The target was AtuR, a MerR family transcriptional regulator of citronellol degradation from Maricaulaceae; the sequence used may be only one domain of it. The site was mostly helical, with some loop residues, and the binder was a 116-residue nanobody.

Target sequence: MAQTSARTKAGEASETLYGIADLAAHFDISQRTIRFYEDKGLISPKRVGTQRIYTETDRQRLSLILRAKAIGSKLSEIRTFLELFGREGEGRERQLRYVIERTGEKIAELEDKRRQIDETLDELRIIHEGSKERLRKLKG

Starting nanobody: QVQLVESGGGLVQPRGSLRLSCAASGFTISVFEMSWYRQAPGKEREMVSTILYRRGTTNYSDSVKGRFTISRDNAKNTVYLHMNSLKPEDTAVYYCNAFDWFLNPWGQGTQVTVSS

Numbering runs sequentially along each chain, not by an antibody scheme. On the target, the site included aromatic His26 and Phe27, a polar stretch with Glu56, Arg59, Gln60, Ser63 and Arg67, and nonpolar Leu64, Ile71, Phe81, Phe85 and Val99.

All structures here were computed, and every verdict on binding is a prediction drawn from a modelled interface, not a measurement. Each mutant was made from the parent sequence, meaning the best nanobody up to that point.

## Mutant 1: positions 99 and 101

The CDR3 pair p.Phe99Leu and p.Trp101Phe, compared with the starting sequence, was predicted to enhance affinity. Leu99 still lay against target Gln60 and Leu64, though it gave up target Phe85 and a backbone hydrogen bond to target Arg67. Phe101 kept most of the tryptophan's contacts, exchanging target Leu64 for Ala68. In the binder's framework, Tyr37 gained a hydrogen bond to target Gln60 and Met47 reached target Glu56. Smaller hydrophobic side chains may have let the nanobody settle closer. Both mutations were carried forward.

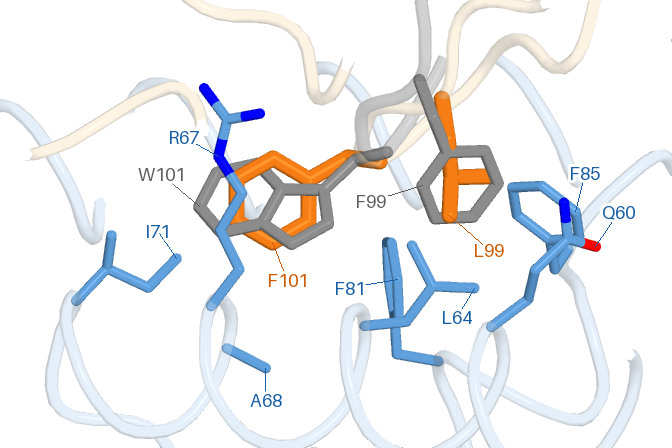
Binder p.Phe99Leu and p.Trp101Phe by target Gln60, Leu64, Arg67, Ile71 and Phe81, with old side chains gray, new ones orange and target residues blue. Dashes in these pictures mark polar contacts in a single prediction; the text follows the consensus of the predictions, so the two can differ.

## Mutant 2: positions 53 and 104

With p.Tyr53Leu and p.Asn104Val assessed together, the binder was predicted to underperform the parent sequence. In CDR2, Tyr53 had rested against target Arg67, which leucine only grazed. An aromatic face suits arginine's flat, charged end, so losing the ring plausibly mattered. Val104 also lost the asparagine's faint contacts with target Gln60 and Phe85. Neither mutation was kept.

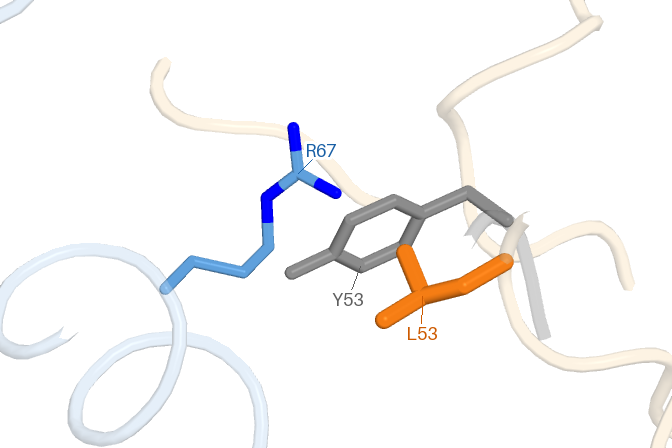
Binder p.Tyr53Leu beside target Arg67.

## Mutant 3: positions 50, 59 and 99

Engineered into the parent sequence, p.Thr50Val, p.Asn59Ser and p.Leu99Ile loosened predicted binding. Val50 and Ser59, both in CDR2, still touched target His26, but the short serine lacked the asparagine's hydrogen bonds to it. Ile99, which branches nearer the backbone than leucine, left target Gln60 and Leu64 for Phe85. Either loss could have contributed, and the mutant was dropped.

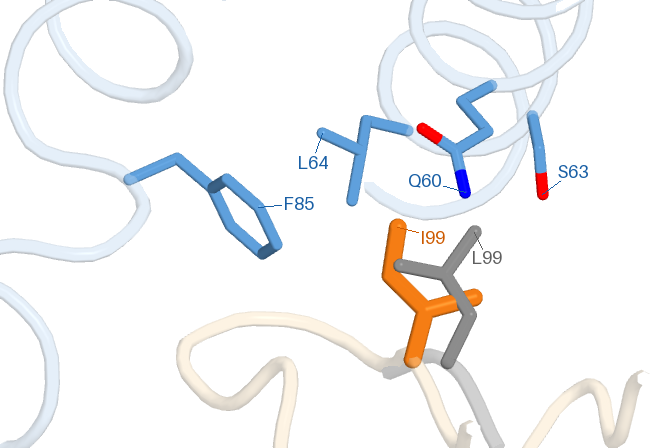
Binder p.Leu99Ile among target Gln60, Ser63, Leu64 and Phe85.

## Mutant 4: positions 33 and 102

With the parent sequence as the baseline, p.Glu33Ser and p.Phe102Glu sharply lowered predicted affinity, and no reliable complex emerged. In CDR1, Glu33 had formed a salt bridge with target Arg59 and a hydrogen bond with target Ser63. Phe102 had nestled against target Arg92, Gln95, Leu96 and Val99. Removing a paired charge and adding one beside nonpolar residues were both plausible costs. The parent stood.

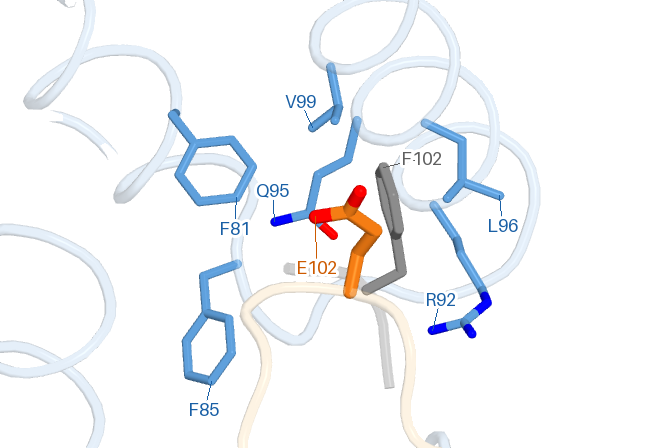
Binder p.Phe102Glu with target Arg92, Gln95, Leu96 and Val99.

## Mutant 5: positions 99 and 100

After p.Leu99His and p.Asp100Glu, the binder was predicted to hold the target far more loosely than the parent sequence did, and it could not be placed with confidence. Asp100 had made only glancing contacts, whereas Leu99 had sat against target Gln60 and Leu64. Polar histidine may have suited that spot poorly, though its effect was not isolated. Both mutations were discarded.

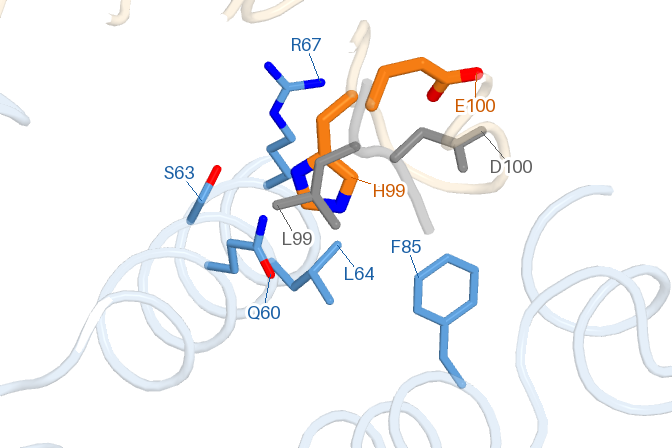
Binder p.Leu99His and p.Asp100Glu near target Gln60, Leu64, Arg67 and Phe85.

## Mutant 6: positions 53 and 99

What p.Tyr53Arg and p.Leu99Phe produced was much weaker predicted binding. Arg53 put a positive charge next to target Arg67, a likely repulsion despite a new salt bridge from binder Asp100 to that residue. Phe99 added contacts with target Ser63 and Phe85, but binder Tyr37 lost its hydrogen bond to target Gln60 and binder Met47 left target Glu56. The parent sequence was retained.

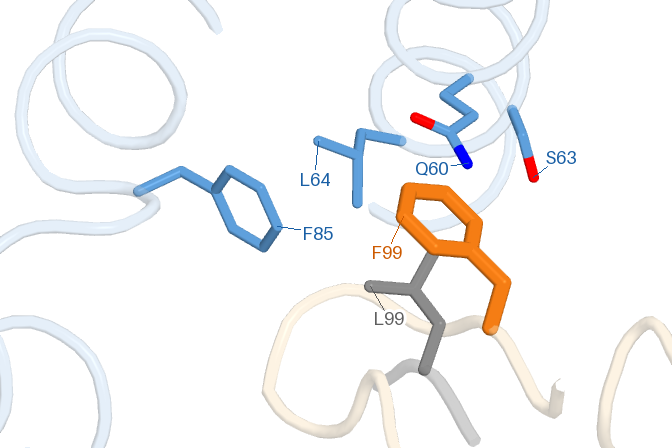
Binder p.Leu99Phe among target Gln60, Ser63, Leu64 and Phe85.

## Mutant 7: positions 59, 100 and 103

The combination of p.Asn59Ile, p.Asp100Gln and p.Leu103Arg, compared with the parent sequence, was predicted to roughly preserve affinity. Ile59 touched target His26 without hydrogen bonding, while Gln100 and Arg103 made little or no contact. The nanobody shifted, losing the backbone hydrogen bond between its Met47 and target Thr16 but gaining one between its Leu99 and target Arg67. Gains and losses apparently balanced, and the parent stayed.

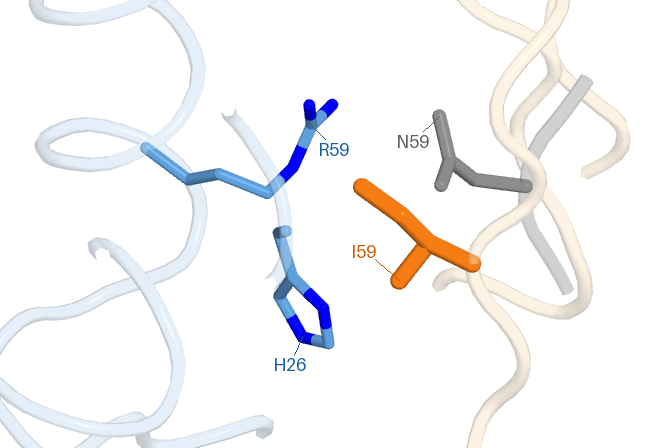
Binder p.Asn59Ile beside target His26 and Arg59.

## Mutant 8: positions 100 and 102

Assessed with p.Asp100Gly and p.Phe102Tyr, the binder was predicted to outperform the parent sequence. Gly100 stayed as peripheral as the aspartate. Tyr102 kept a backbone hydrogen bond to target Arg92 but lost the phenylalanine's close packing. Between them, Phe101 gained contact with target Leu64 and a backbone hydrogen bond to target Gln95. Glycine's flexibility may have helped the loop seat that ring, although the pair was not separated here. This became the parent sequence.

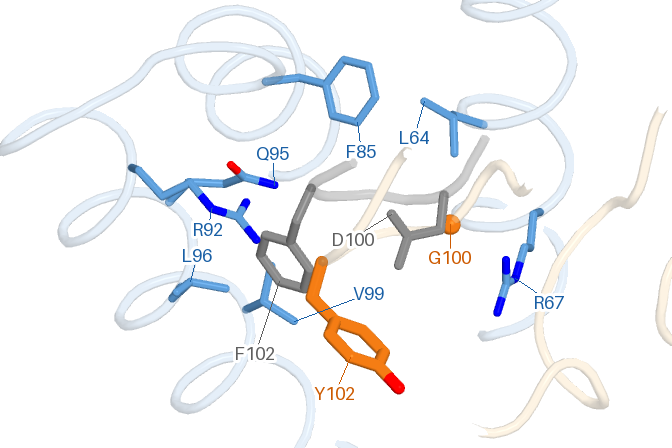
Binder p.Asp100Gly and p.Phe102Tyr with target Leu64, Arg67, Arg92 and Gln95.

## Mutant 9: positions 31, 50 and 53

Introduced into the parent sequence, p.Val31Thr, p.Thr50Tyr and p.Tyr53Arg loosened modelled binding. Thr31 preserved a backbone hydrogen bond to target Arg67. Tyr50 reached target His26 and Arg59 more fully than threonine had, hydrogen bonding to the histidine. However, Arg53 again brought like charge near target Arg67, and the binder moved, breaking hydrogen bonds from its Met47 to target Thr16 and its Asn59 to the backbone of target His26. None was kept.

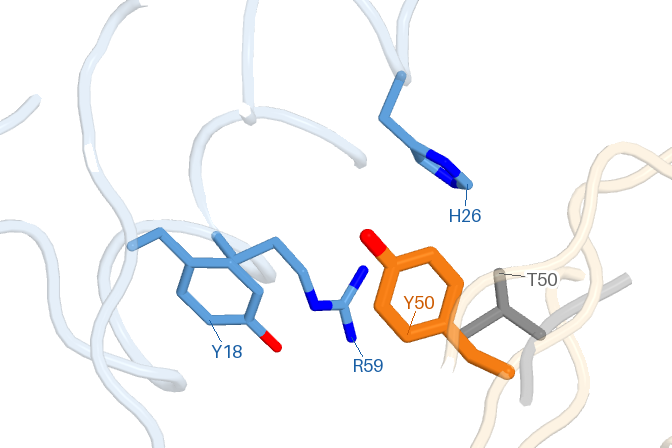
Binder p.Thr50Tyr with target Tyr18, His26 and Arg59.

## Mutant 10: positions 32 and 54

Against the parent baseline, p.Phe32Trp and p.Arg54Gln greatly lowered predicted affinity. Both positions, in CDR1 and CDR2 respectively, only brushed the target before and after. Yet the binder shifted, and its CDR3 lost the Phe101 contact with target Leu64 and the backbone hydrogen bonds to target Gln95 and Arg92. Peripheral residues may thus have helped position the central ones. The mutant was set aside.

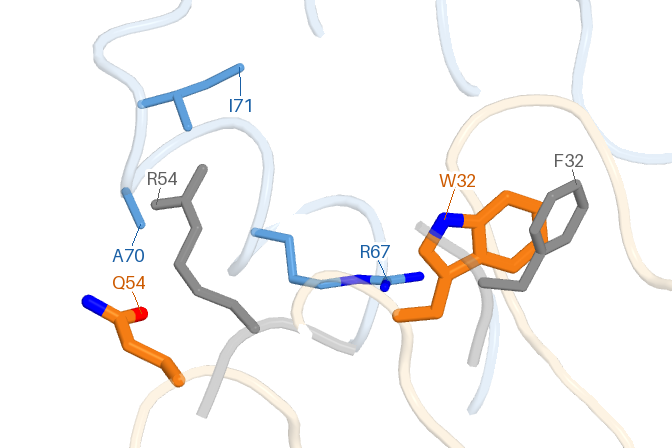
Binder p.Phe32Trp and p.Arg54Gln near target Arg67, Ala70 and Ile71.

## Mutant 11: positions 102 and 104

After p.Tyr102Asn and p.Asn104Met, the modelled binder held the target more loosely than the parent sequence did. Asn102 found hydrogen bonds to target Gln95 and the backbone of target Gly86, but Met104 lost the asparagine's contact with target Phe85. A change in docking also brought binder Glu44 near target Glu15, and these like charges may have offset the new bonds. The parent was unchanged.

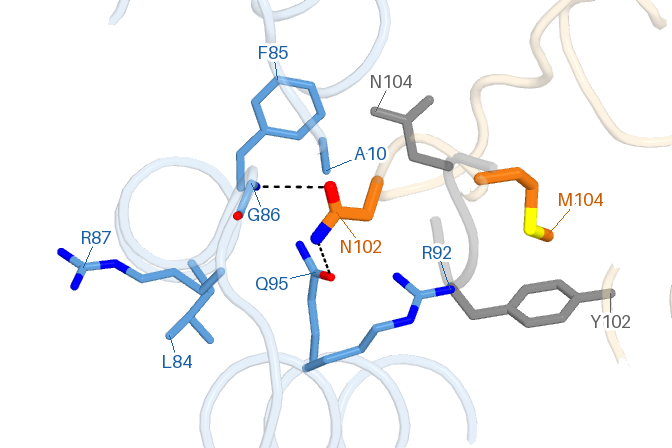
Binder p.Tyr102Asn and p.Asn104Met near target Phe85, Gly86, Arg92 and Gln95, with the old binder laid onto the new pose.

## Mutant 12: positions 53 and 97

Together, p.Tyr53Met and p.Asn97Asp produced far weaker predicted binding, with no trustworthy placement on the target. Methionine removed the ring that had lain against target Arg67. Aspartate put a charge at the base of CDR3, where Asn97 had only skimmed target Gln60. Either might have been responsible, and neither was retained.

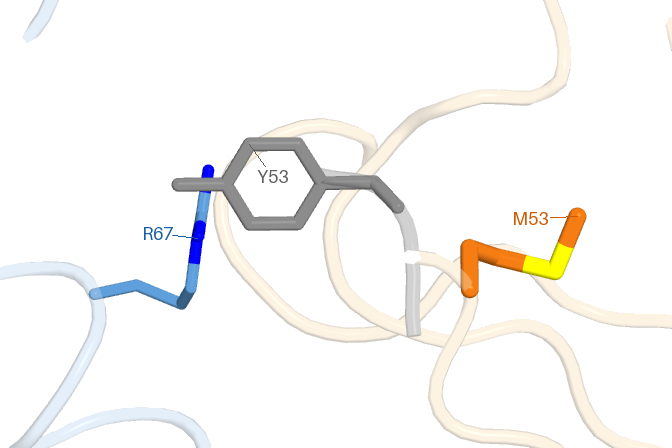
Binder p.Tyr53Met beside target Arg67.

## Mutant 13: positions 33 and 102

The pair p.Glu33Thr and p.Tyr102Trp, compared with the parent sequence, was predicted to reduce affinity severely, leaving the complex undefined. Neutral threonine could not replace the glutamate's salt bridge to target Arg59. Tryptophan also added bulk where Tyr102 had bonded to target Arg92 through the backbone, so the cause could not be pinned down. The pair was dropped.

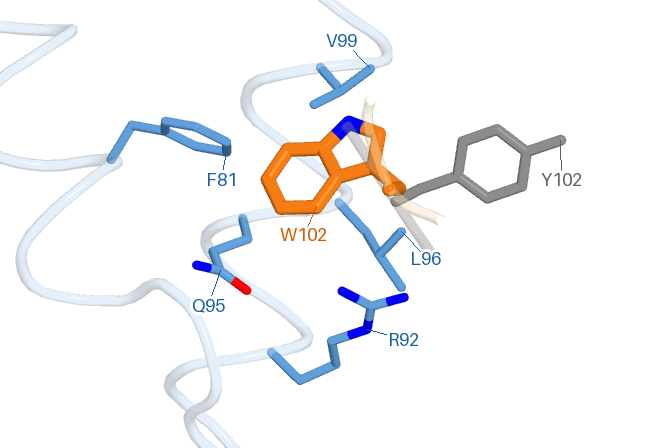
Binder p.Tyr102Trp with target Phe81, Arg92, Gln95, Leu96 and Val99.

## Mutant 14: positions 50 and 102

Assessed with p.Thr50Ile and p.Tyr102Phe, the binder was predicted to underperform the parent sequence. Ile50 made fuller contact with target His26 and Arg59 than threonine had, and Phe102 retained the backbone hydrogen bond to target Arg92. The contacts did not explain the decline, though each mutation removed a hydroxyl group. The parent remained.

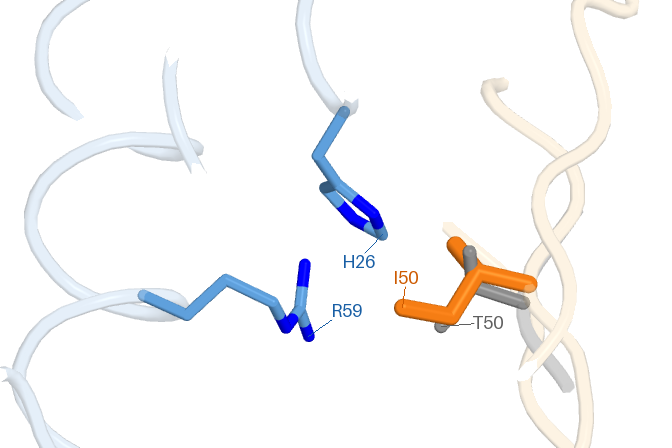
Binder p.Thr50Ile beside target His26 and Arg59.

## Mutant 15: positions 33 and 53

Built into the parent sequence, p.Glu33Leu and p.Tyr53Gln drastically loosened predicted binding, and no credible arrangement was found. Leucine could offer neither a charge to target Arg59 nor a side-chain hydrogen bond to target Ser63, and glutamine had no aromatic face for target Arg67. Both arginines probably lost a useful partner. The mutant was discarded.

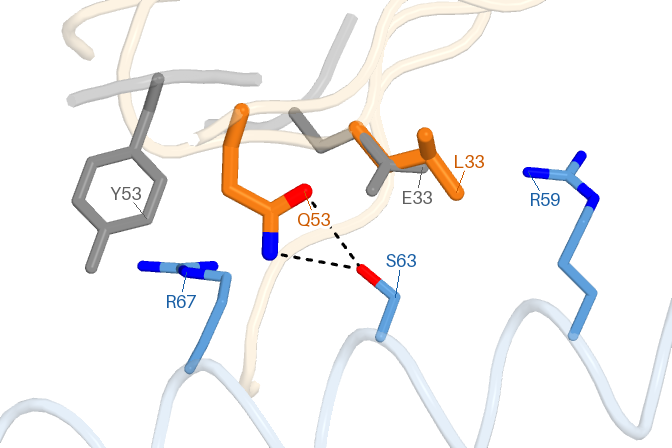
Binder p.Glu33Leu and p.Tyr53Gln with target Arg59, Ser63 and Arg67.

## Mutant 16: positions 31 and 99

With the parent sequence as the reference, p.Val31Thr and p.Leu99Phe lowered predicted affinity. Thr31 kept the backbone hydrogen bond to target Arg67, and Phe99 touched target Gln60, Leu64 and Phe85, just as leucine did in this parent. However, binder Asn104 left target Phe85, and binder Tyr37 lost its hydrogen bond to target Gln60. That bond was also absent from the earlier Phe99 designs, suggesting that the ring crowded its neighbours. Neither mutation advanced.

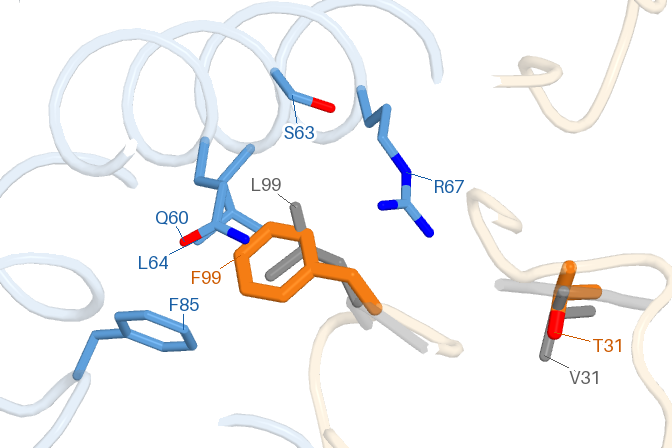
Binder p.Val31Thr and p.Leu99Phe near target Gln60, Leu64, Arg67 and Phe85.

## Mutant 17: positions 28, 35 and 103

After p.Thr28Pro, p.Ser35Thr and p.Leu103Ala, the binder was predicted to hold the target more tightly than the parent sequence did. Pro28 and Ala103 had no lasting target contact, and Thr35 only grazed target Glu56 and Arg59. Binder Leu52 gained contact with target Phe27, while binder Tyr102 lost its backbone hydrogen bond to target Arg92. These changes did not clearly account for the gain; proline may have stiffened CDR1. All three were carried forward.

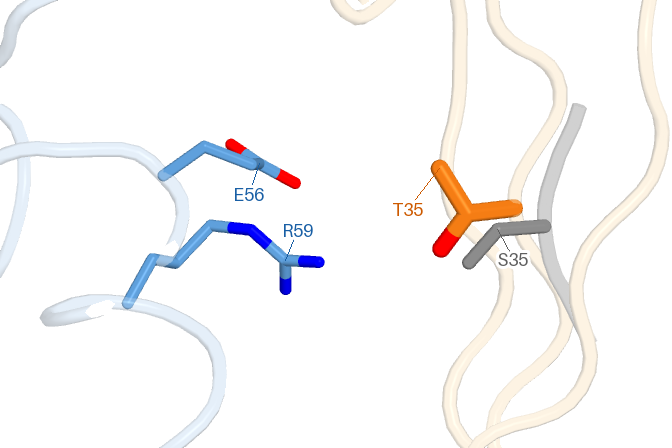
Binder p.Ser35Thr near target Glu56 and Arg59.

## Mutant 18: positions 32, 33 and 101

What p.Phe32Ser, p.Glu33Leu and p.Phe101Tyr produced was far weaker predicted binding, without a dependable complex. Ser32 removed a ring at the edge of target Arg67, and Leu33 removed the charge paired with target Arg59. Tyr101 added a hydroxyl where phenylalanine had sat among target Leu64, Ala68, Ile71, Phe81 and Val99, a largely nonpolar setting. Any of these could have hurt, and the parent sequence stood.

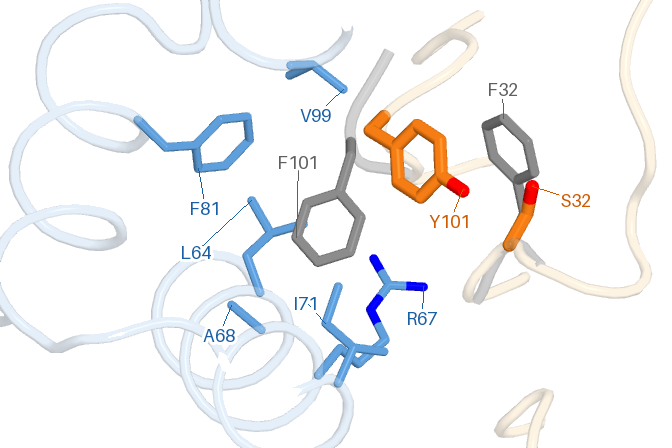
Binder p.Phe32Ser and p.Phe101Tyr near target Leu64, Arg67, Ile71 and Phe81, with the mutant laid onto the earlier design's pose.

## The resulting nanobody

The best design was mutant 17, which carried p.Thr28Pro, p.Ser35Thr, p.Phe99Leu, p.Asp100Gly, p.Trp101Phe, p.Phe102Tyr and p.Leu103Ala. It was predicted to bind far better than the starting nanobody, through a confidently modelled interface.

Final nanobody: QVQLVESGGGLVQPRGSLRLSCAASGFPISVFEMTWYRQAPGKEREMVSTILYRRGTTNYSDSVKGRFTISRDNAKNTVYLHMNSLKPEDTAVYYCNALGFYANPWGQGTQVTVSS

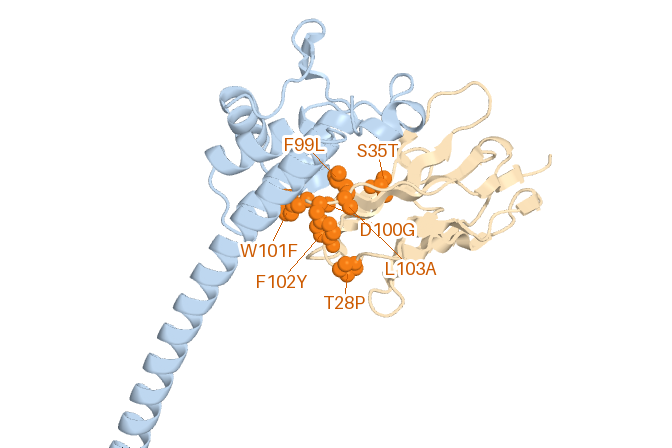
The whole final complex, with the target pale blue, the binder pale orange and side chains that differ from the start as orange spheres.

Because mutations always came in groups, the preferences at single positions were inferred. In CDR3, the predictions favored moderately sized hydrophobic residues: Leu99 against target Gln60, Leu64 and Phe85, and Phe101 in the patch around target Ile71, Phe81 and Val99. Gly100 and Tyr102 were favored as a pair flanking that ring, with binder Asn104 resting on target Phe85.

Elsewhere, the predictions favored an acid at binder position 33 for target Arg59 and Ser63, and aromatic Tyr53 for target Arg67; every mutant that replaced either fared worse. The binder's framework contributed Tyr37, hydrogen bonded to target Glu56 and Gln60, and Met47, bonded through the backbone to target Thr16. In CDR2, nonpolar Leu52 met target Phe27 and Asn59 hydrogen bonded to target His26, although Ile59 was tolerated in one combination.

The predictions argued against a positive charge at binder position 53, a ring or isoleucine at 99, and replacing the small, polar Thr50. They also favored preserving the parent's docking over simply adding contacts, since several mutants gained local interactions yet were predicted to bind more weakly.